# A nanobody against the active-site face of bacterial thioredoxin

## The covered surface

The binder, a 115-residue nanobody (VHH), covers a largely nonpolar patch around the active site of a bacterial thioredoxin. The patch comprises the tryptophan-bearing active-site loop, the start of the following helix, a neighbouring loop with exposed backbone, and the end of a strand that carries a glutamate.

Target sequence: MATKKQFSNFQELLSGSELPTLVDFYAPWCGPCQVMGPILEQVNAQMKEKLRVVKINTETYPELASQYQIHALPTLVLFKGGQPIDRMEGVMQATQIVQRLQPLVSGKS

Starting nanobody sequence: QLQLVESGGGLVQAGGSMRLSCAASRNVAGFPLGWHRQAPGKQRELVAKIDDRGADLADSVKGRFTISRDNTKNTVYLQMNSLKVEDTAVYYCAAESLRRMVMYWGQGTQVTVSS

The two are predicted to dock like this:
């Protein structure tokens, strides 16, 4: 049951920066999600001027999670120009994330 | 990717019984499996889980609910007895891959218990 306000707020969040946005979909009850926190701090530090990292609590925004078909946690989705362009499920190391995302954020699509 | 599909929900009177099923799209032998539920306006809570060490149930459902699995059908079940109005919720099947550090869940099935 997504509301128009929830989707509108998310689109405003995405458009609030010229940088691509990496969204971490998580939930407080998700054990593996706790491991991603420190990893994403490293990704953010290494890619700060190329990428913005945002966390979305799927318990707070269940309809947004449904809209993007989030059925596994944690799930990272890279948004560019308001559109999802890459998706990673499960915990990954910071170096793996950076290596995967670097060509996507530095090149023209 | 692992897909989970819940079934068996519906309307039942208080005191009644209902059995939920969850079919997995591939072999889940060795996966911790479980059931969560979310009532309107509340946070999702763990109801029951089953792994190779056995079953564990939330205190609120002990003695009333039973979790089981059939590995030949890649299916986990939740038998719900002595249902109460407060058991009304969407019930979600979940599987955890400890190796991949990821949790999967299905779309849910609605259980409504009427007084």
């Amino acid at each position: 049951m997504a509301t128009k306000k929830q989707f509108s707020n998310f689109q405003e969040l995405l458009s609030g920066s010229e940088l691509p946005t990496l969204v971490d979909f998580y939930a407080p009850w998700c054990g593996p999600c706790q491991v991603m926190g420190p990893i994403l701090e490293q990704v953010n530090a290494q890619m700060k001027e190329k990428l913005r990292v945002v966390k979305i609590n799927t318990e707070t925004y269940p309809e947004l999670a449904s809209q993007y078909q989030i059925h596994a946690l944690p799930t990272l989705v890279l948004f560019k120009g308001g559109q999802p362009i890459d998706r990673m499920e499960g915990v990954m190391q910071a170096t793996q994330i950076v290596q995967r995302l670097q060509p996507l954020v530095s090149g023209k699509s | 990717q692992l897909q989970l599909v819940e079934s068996g929900g519906g309307l039942v009177q208080a005191g009644g019984s209902m059995r939920l099923s969850c079919a997995a799209s591939r072999n889940v032998a060795g996966f911790p499996l479980g059931w969560h539920r979310q009532a309107p306006g509340k946070q999702r809570e763990l109801v029951a889980k089953i792994d190779d060490r056995g079953a564990d149930l939330a205190d609120s459902v002990k003695g009333r609910f039973t979790i089981s699995r059939d590995n030949t059908k890649n299916t986990v079940y939740l038998q719900m007895n002595s249902l109460k109005v407060e058991d009304t919720a969407v019930y979600y099947c979940a599987a955890e891959s400890l190796r991949r550090m990821v949790m999967y869940w299905g779309q849910g099935t609605q259980v409504t218990v009427s007084s």

Residues are numbered sequentially along each chain, without an antibody numbering scheme. All structures and effects on binding are a prediction model's estimates, presumably reasonable but not measured.

In the starting design, the nanobody's third hypervariable loop (CDR3) lies across the patch. Binder M101 and M103 form backbone hydrogen bonds with target V91 and L73, respectively, while binder V102 and Y104 rest against target A72. From the framework, R44 reaches target W29 and E59, and W105 lies along target I70 to L73. Each candidate is made from, and compared with, the best design so far, called the current lead.

## The centre of the patch and the CDR3 loop

The first candidate carries V102→L, which lengthens a binder side chain lying against target A72 and G90. The modelled interaction gets weaker. No reliable pose emerges, so contacts cannot explain the loss.

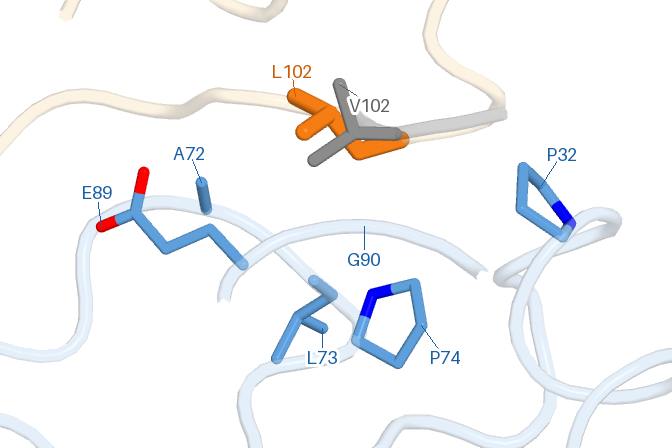
V102→L beside target A72, L73 and G90, with the old side chain in gray, the new one in orange and target residues in blue. Here and below, any dashes link polar atoms that lie close in one sampled model; the discussion ignores those that don't recur across predictions.

M103→I replaces a methionine that touches target W29, C30 and P32. The mutation is predicted to improve binding, and this candidate becomes the current lead. Isoleucine keeps the same partners and the backbone bond to target L73. Its stiffer, branched side chain may cost less to immobilize in this version of the loop.

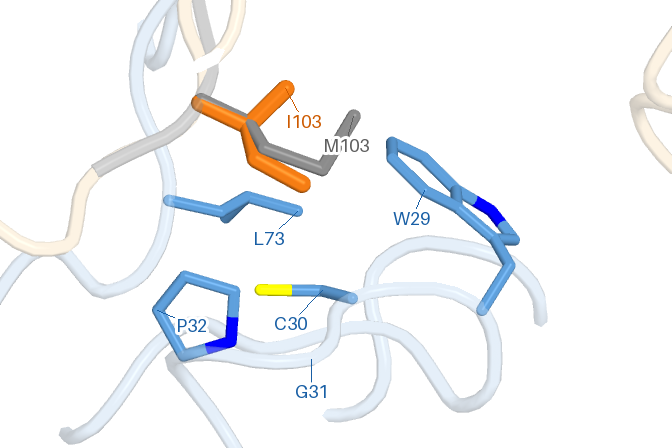
M103→I with target W29, C30, G31, P32 and L73.

R100→L/M101→L/V102→I/I103→F changes a continuous stretch of CDR3. In the current lead, R100 grazes target E89 to V91, M101 meets target P32, V35 and V91, V102 meets target A72, E89 and G90, and I103 covers the active-site loop. The modelled interaction gets much weaker, and the nanobody cannot be placed with confidence. No single mutation can be blamed, but a hydrophobic stretch is evidently not sufficient.

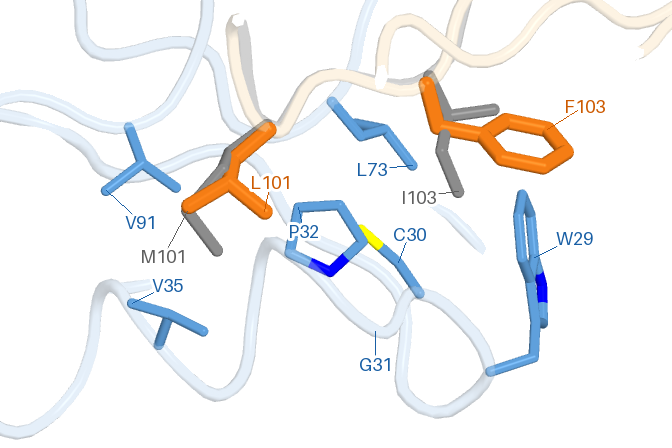
I103→F and M101→L among target W29, C30, P32, V35, L73 and V91.

S97→D puts a negative charge at a CDR3 position with no persistent target contact. Predicted binding improves, and the mutation joins I103 in the current lead. The aspartate also stays clear of the target, and binder H36 loses its contact with target W29. These contacts do not explain the gain, which may arise through the conformation of the loop.

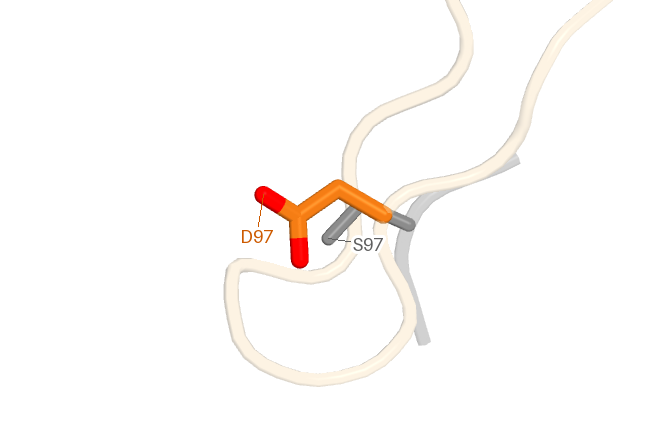
S97→D, with no target residue near enough to be drawn.

With D97 in place, I103→M restores the original residue where isoleucine now touches target C30 and P32. The reversion is predicted to impair binding. Methionine keeps the backbone bond to target L73 and contacts target W29 and P32, but not C30. The result agrees with the earlier comparison and suggests that isoleucine fits better among these neighbours.

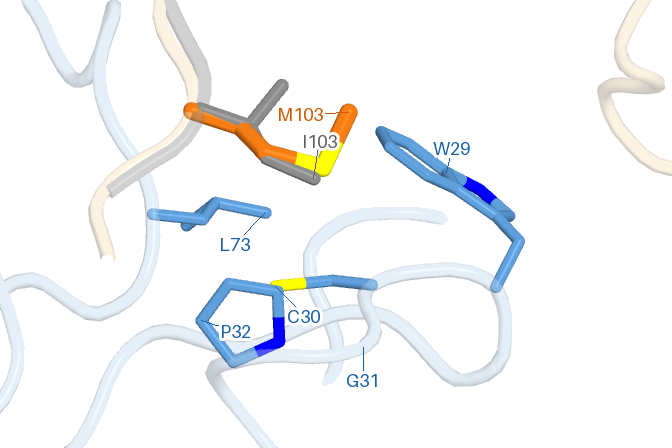
I103→M beside target W29, C30, P32 and L73.

V102→L is next applied to the lead containing D97 and I103, where valine again rests on target A72 and G90. The modelled interaction weakens here too. This time a pose is available, and leucine reaches target L73 and E89 as well as valine's partners. Wider contact is thus no guarantee of a gain, perhaps because this loop accommodates the extra bulk poorly.

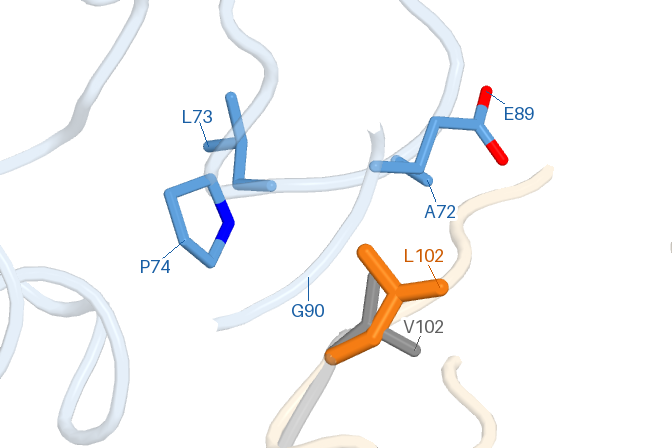
V102→L with target A72, L73, P74, E89 and G90.

I103→Y introduces an aromatic ring where isoleucine meets target C30 and P32. Binding is predicted to suffer. Tyrosine retains the backbone bond to target L73 but leans on target W29 in place of C30 and P32. Binder H36, R44 and E96 gain contacts with target W29, E59 and P32, respectively, while binder R100 loses a backbone bond to target V91. The ring may be large enough to shift the nanobody on the surface.

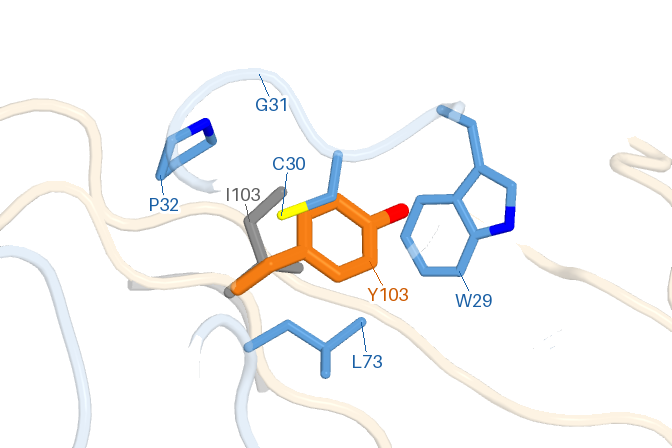
I103→Y next to target W29, C30, P32 and L73.

## The helix flank

E96→V removes a charge from a CDR3 residue that only brushes target P32. The modelled interaction gets weaker. Valine makes no lasting target contact, and binder I103 trades target P32 for L73. The effect may therefore be indirect, through the seating of residue 103.

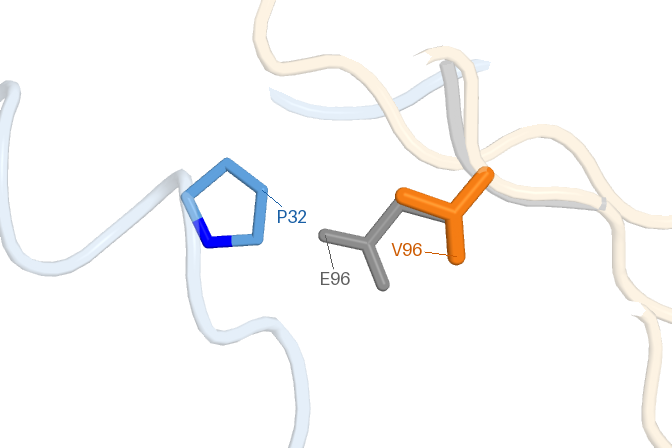
E96→V near target P32.

M101→W enlarges the binder side chain that lies among target P32, V35 and V91. The mutation is predicted to impair binding. Tryptophan preserves these contacts and the backbone bond to target V91, so the contacts offer no explanation. A flexible methionine may simply follow the surface better than a rigid ring.

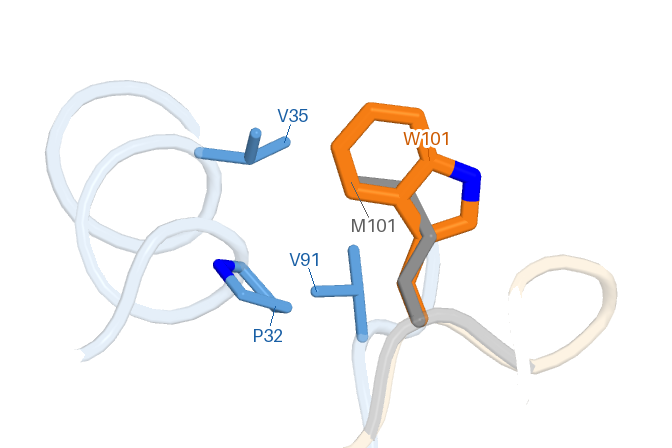
M101→W with target P32, V35 and V91.

M101→Y places a smaller, more polar aromatic residue at the same site between the target helix and V91. Again the modelled interaction weakens. Tyrosine holds on to target P32 and V91, including the backbone bond, but loses V35. Together with the tryptophan result, this suggests that flat rings suit the site poorly.

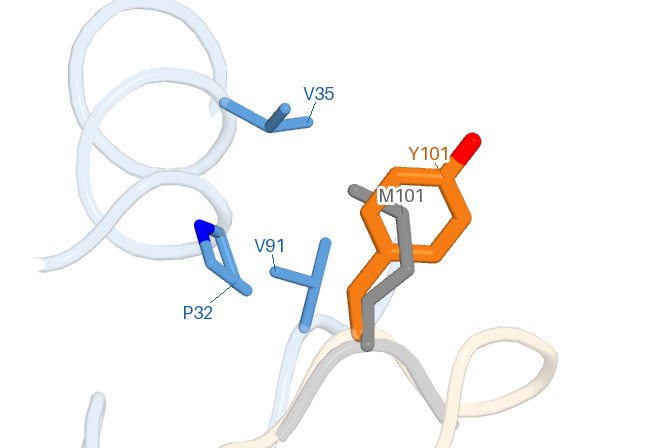
M101→Y with target P32, V35 and V91.

E96→Y/R100→Q/M101→E/Y104→V spans the patch. Beforehand, E96 skims target P32, R100 hydrogen-bonds to the backbone of target E89 and V91, M101 occupies its nonpolar site, and Y104 lies on target A72. The combination is predicted to impair binding severely. Y96 has no stable contact, Q100 loses the bond to target E89, E101 retains only target V91, and V104 scarcely reaches target H71 and A72. New contacts of binder H36 with target W29 and binder V102 with target L73 do not compensate. A carboxylate in the nonpolar site is one plausible cost, although the mutations are not separated.

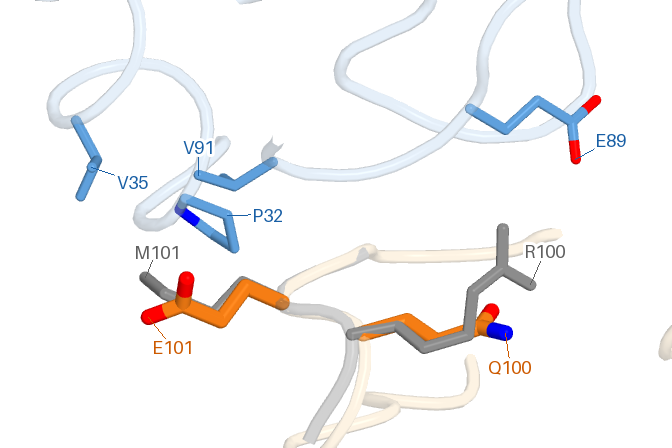
M101→E and R100→Q among target P32, V35, E89 and V91.

## The strand edge and adjoining loops

R100→E reverses the charge of the binder residue that bonds to the backbone of target E89 and V91. The modelled interaction becomes much weaker. Glutamate makes neither bond and only grazes target G90 and V91. Repulsion from the acidic side chain of target E89 is a likely contributor.

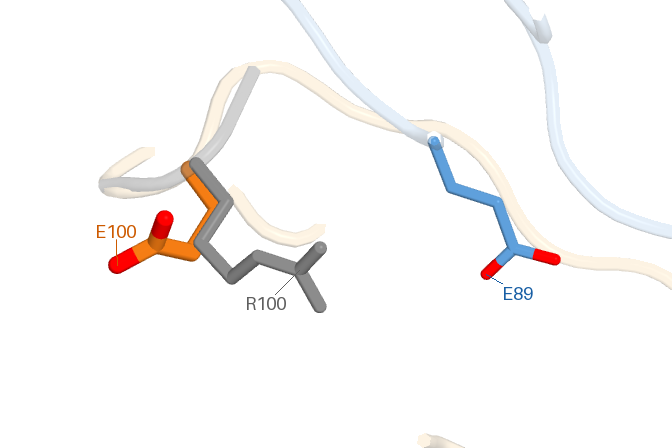
R100→E beside target E89.

V102→S substitutes a small polar residue for the valine on target A72 and G90. A large loss of binding is predicted. Serine makes only glancing contact with target P32, L73, P74 and G90. It probably leaves this nonpolar spot underfilled, and a hydroxyl is costly to bury without a partner.

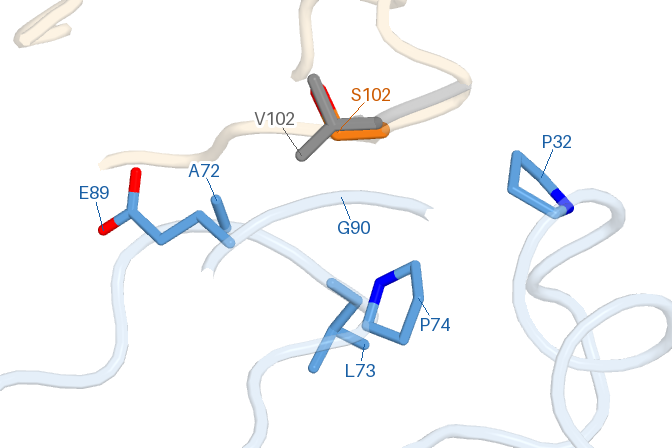
V102→S among target P32, A72, L73, P74, E89 and G90.

Y104→D exchanges the binder ring resting on target A72 for a short acidic side chain. The modelled interaction weakens sharply, and no dependable pose is obtained. Loss of nonpolar cover and a negative charge in the vicinity of target E89 are possible causes, but neither can be checked against contacts.

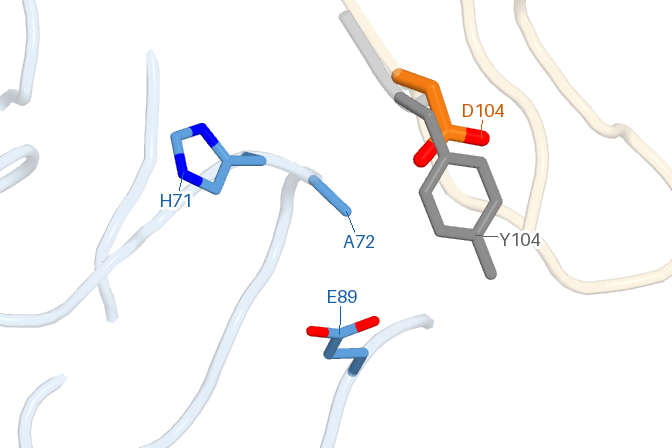
Y104→D with target H71, A72 and E89.

R100→K keeps the positive charge of the arginine that bonds to the backbone of target E89 and V91. Predicted binding is essentially unchanged, and the current lead keeps arginine. Lysine preserves the backbone bond to target V91 but not the bond to E89. This suggests that the charge matters more than that particular hydrogen bond.

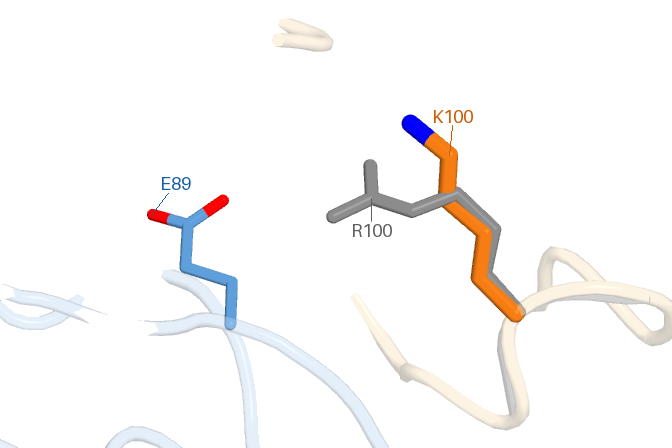
R100→K beside target E89.

R100→G removes the same arginine side chain from its place beside target E89. The mutation is predicted to impair binding greatly, and the complex has no trustworthy pose. Glycine both eliminates the charge and frees the backbone, and either change could unsettle the pairing with target V91.

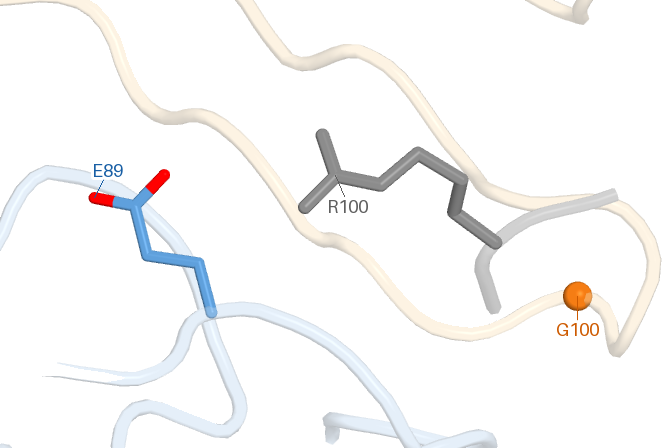
R100→G near target E89, with the variant laid onto the earlier design's pose.

P32→V/E96→V/V102→L/I103→M combines a mutation in CDR1 with three in CDR3. Binder P32, distinct from the target proline of the same number, has no steady target contact. E96 brushes target P32, V102 rests on target A72 and G90, and I103 touches target C30 and P32. The modelled interaction gets much stronger, and this candidate becomes the current lead.

Binder V32 still makes no steady contact, but V96 now sits against target P32, L102 spreads over target A72, L73, E89 and G90, and M103 covers target W29, C30 and P32. Binder R100 exchanges its bond to the backbone of target E89 for a salt bridge with that residue. Binder M101 loses target V35, and binder W105 loses its backbone bond to target H71. Each of the three CDR3 mutations is predicted to impair binding when made alone in the same lead, so their value appears to depend on context. They may repack together, or the CDR1 mutation may alter how CDR3 is supported. Because P32→V is never examined alone, these possibilities cannot be distinguished.

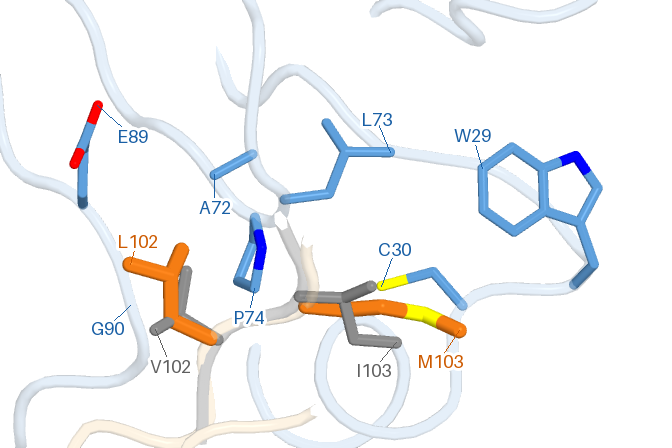
I103→M and V102→L with target W29, C30, A72, L73, P74, E89 and G90.

## The interface as a whole

The best design overall carries P32→V/E96→V/S97→D/V102→L relative to the start, with position 103 back at methionine. It is predicted to bind much more strongly than the starting nanobody, and its interface is modelled with confidence.

Final nanobody sequence: QLQLVESGGGLVQAGGSMRLSCAASRNVAGFVLGWHRQAPGKQRELVAKIDDRGADLADSVKGRFTISRDNTKNTVYLQMNSLKVEDTAVYYCAAVDLRRMLMYWGQGTQVTVSS

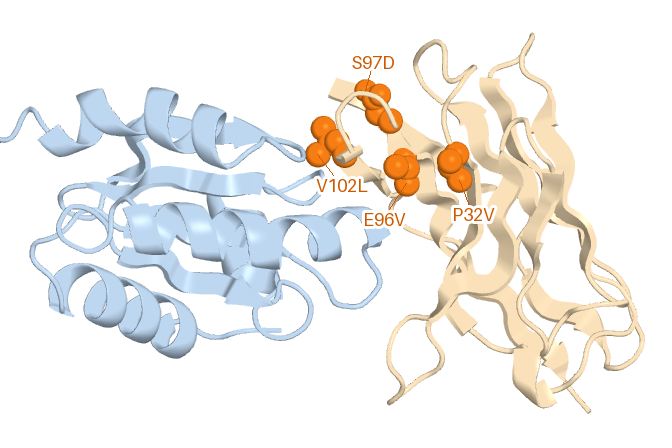
The whole final complex, with the target in pale blue, the binder in pale orange and side chains that differ from the start as orange spheres.

The predictions favor a binder whose CDR3 residues 100 to 104 carry the interface, pairing with the backbone of target L73 and V91 while covering the surrounding nonpolar surface. Framework R44 and W105 flank this stretch at target W29, with R44 also forming a salt bridge to target E59, although neither binder residue is varied here.

On the binder, the preferred side chains are arginine or lysine at 100 near target E89, flexible methionine at 101, a branched aliphatic residue at 102, isoleucine or methionine at 103, and tyrosine rather than aspartate at 104. Aspartate at 97 is favored despite making no steady contact. The predictions argue against glutamate or glycine at 100, aromatic rings at 101 or 103, and serine at 102. Among similar aliphatic residues, the choice depends on the rest of the binder: V96, L102 and M103 are favored as a set together with V32, rather than as separate mutations.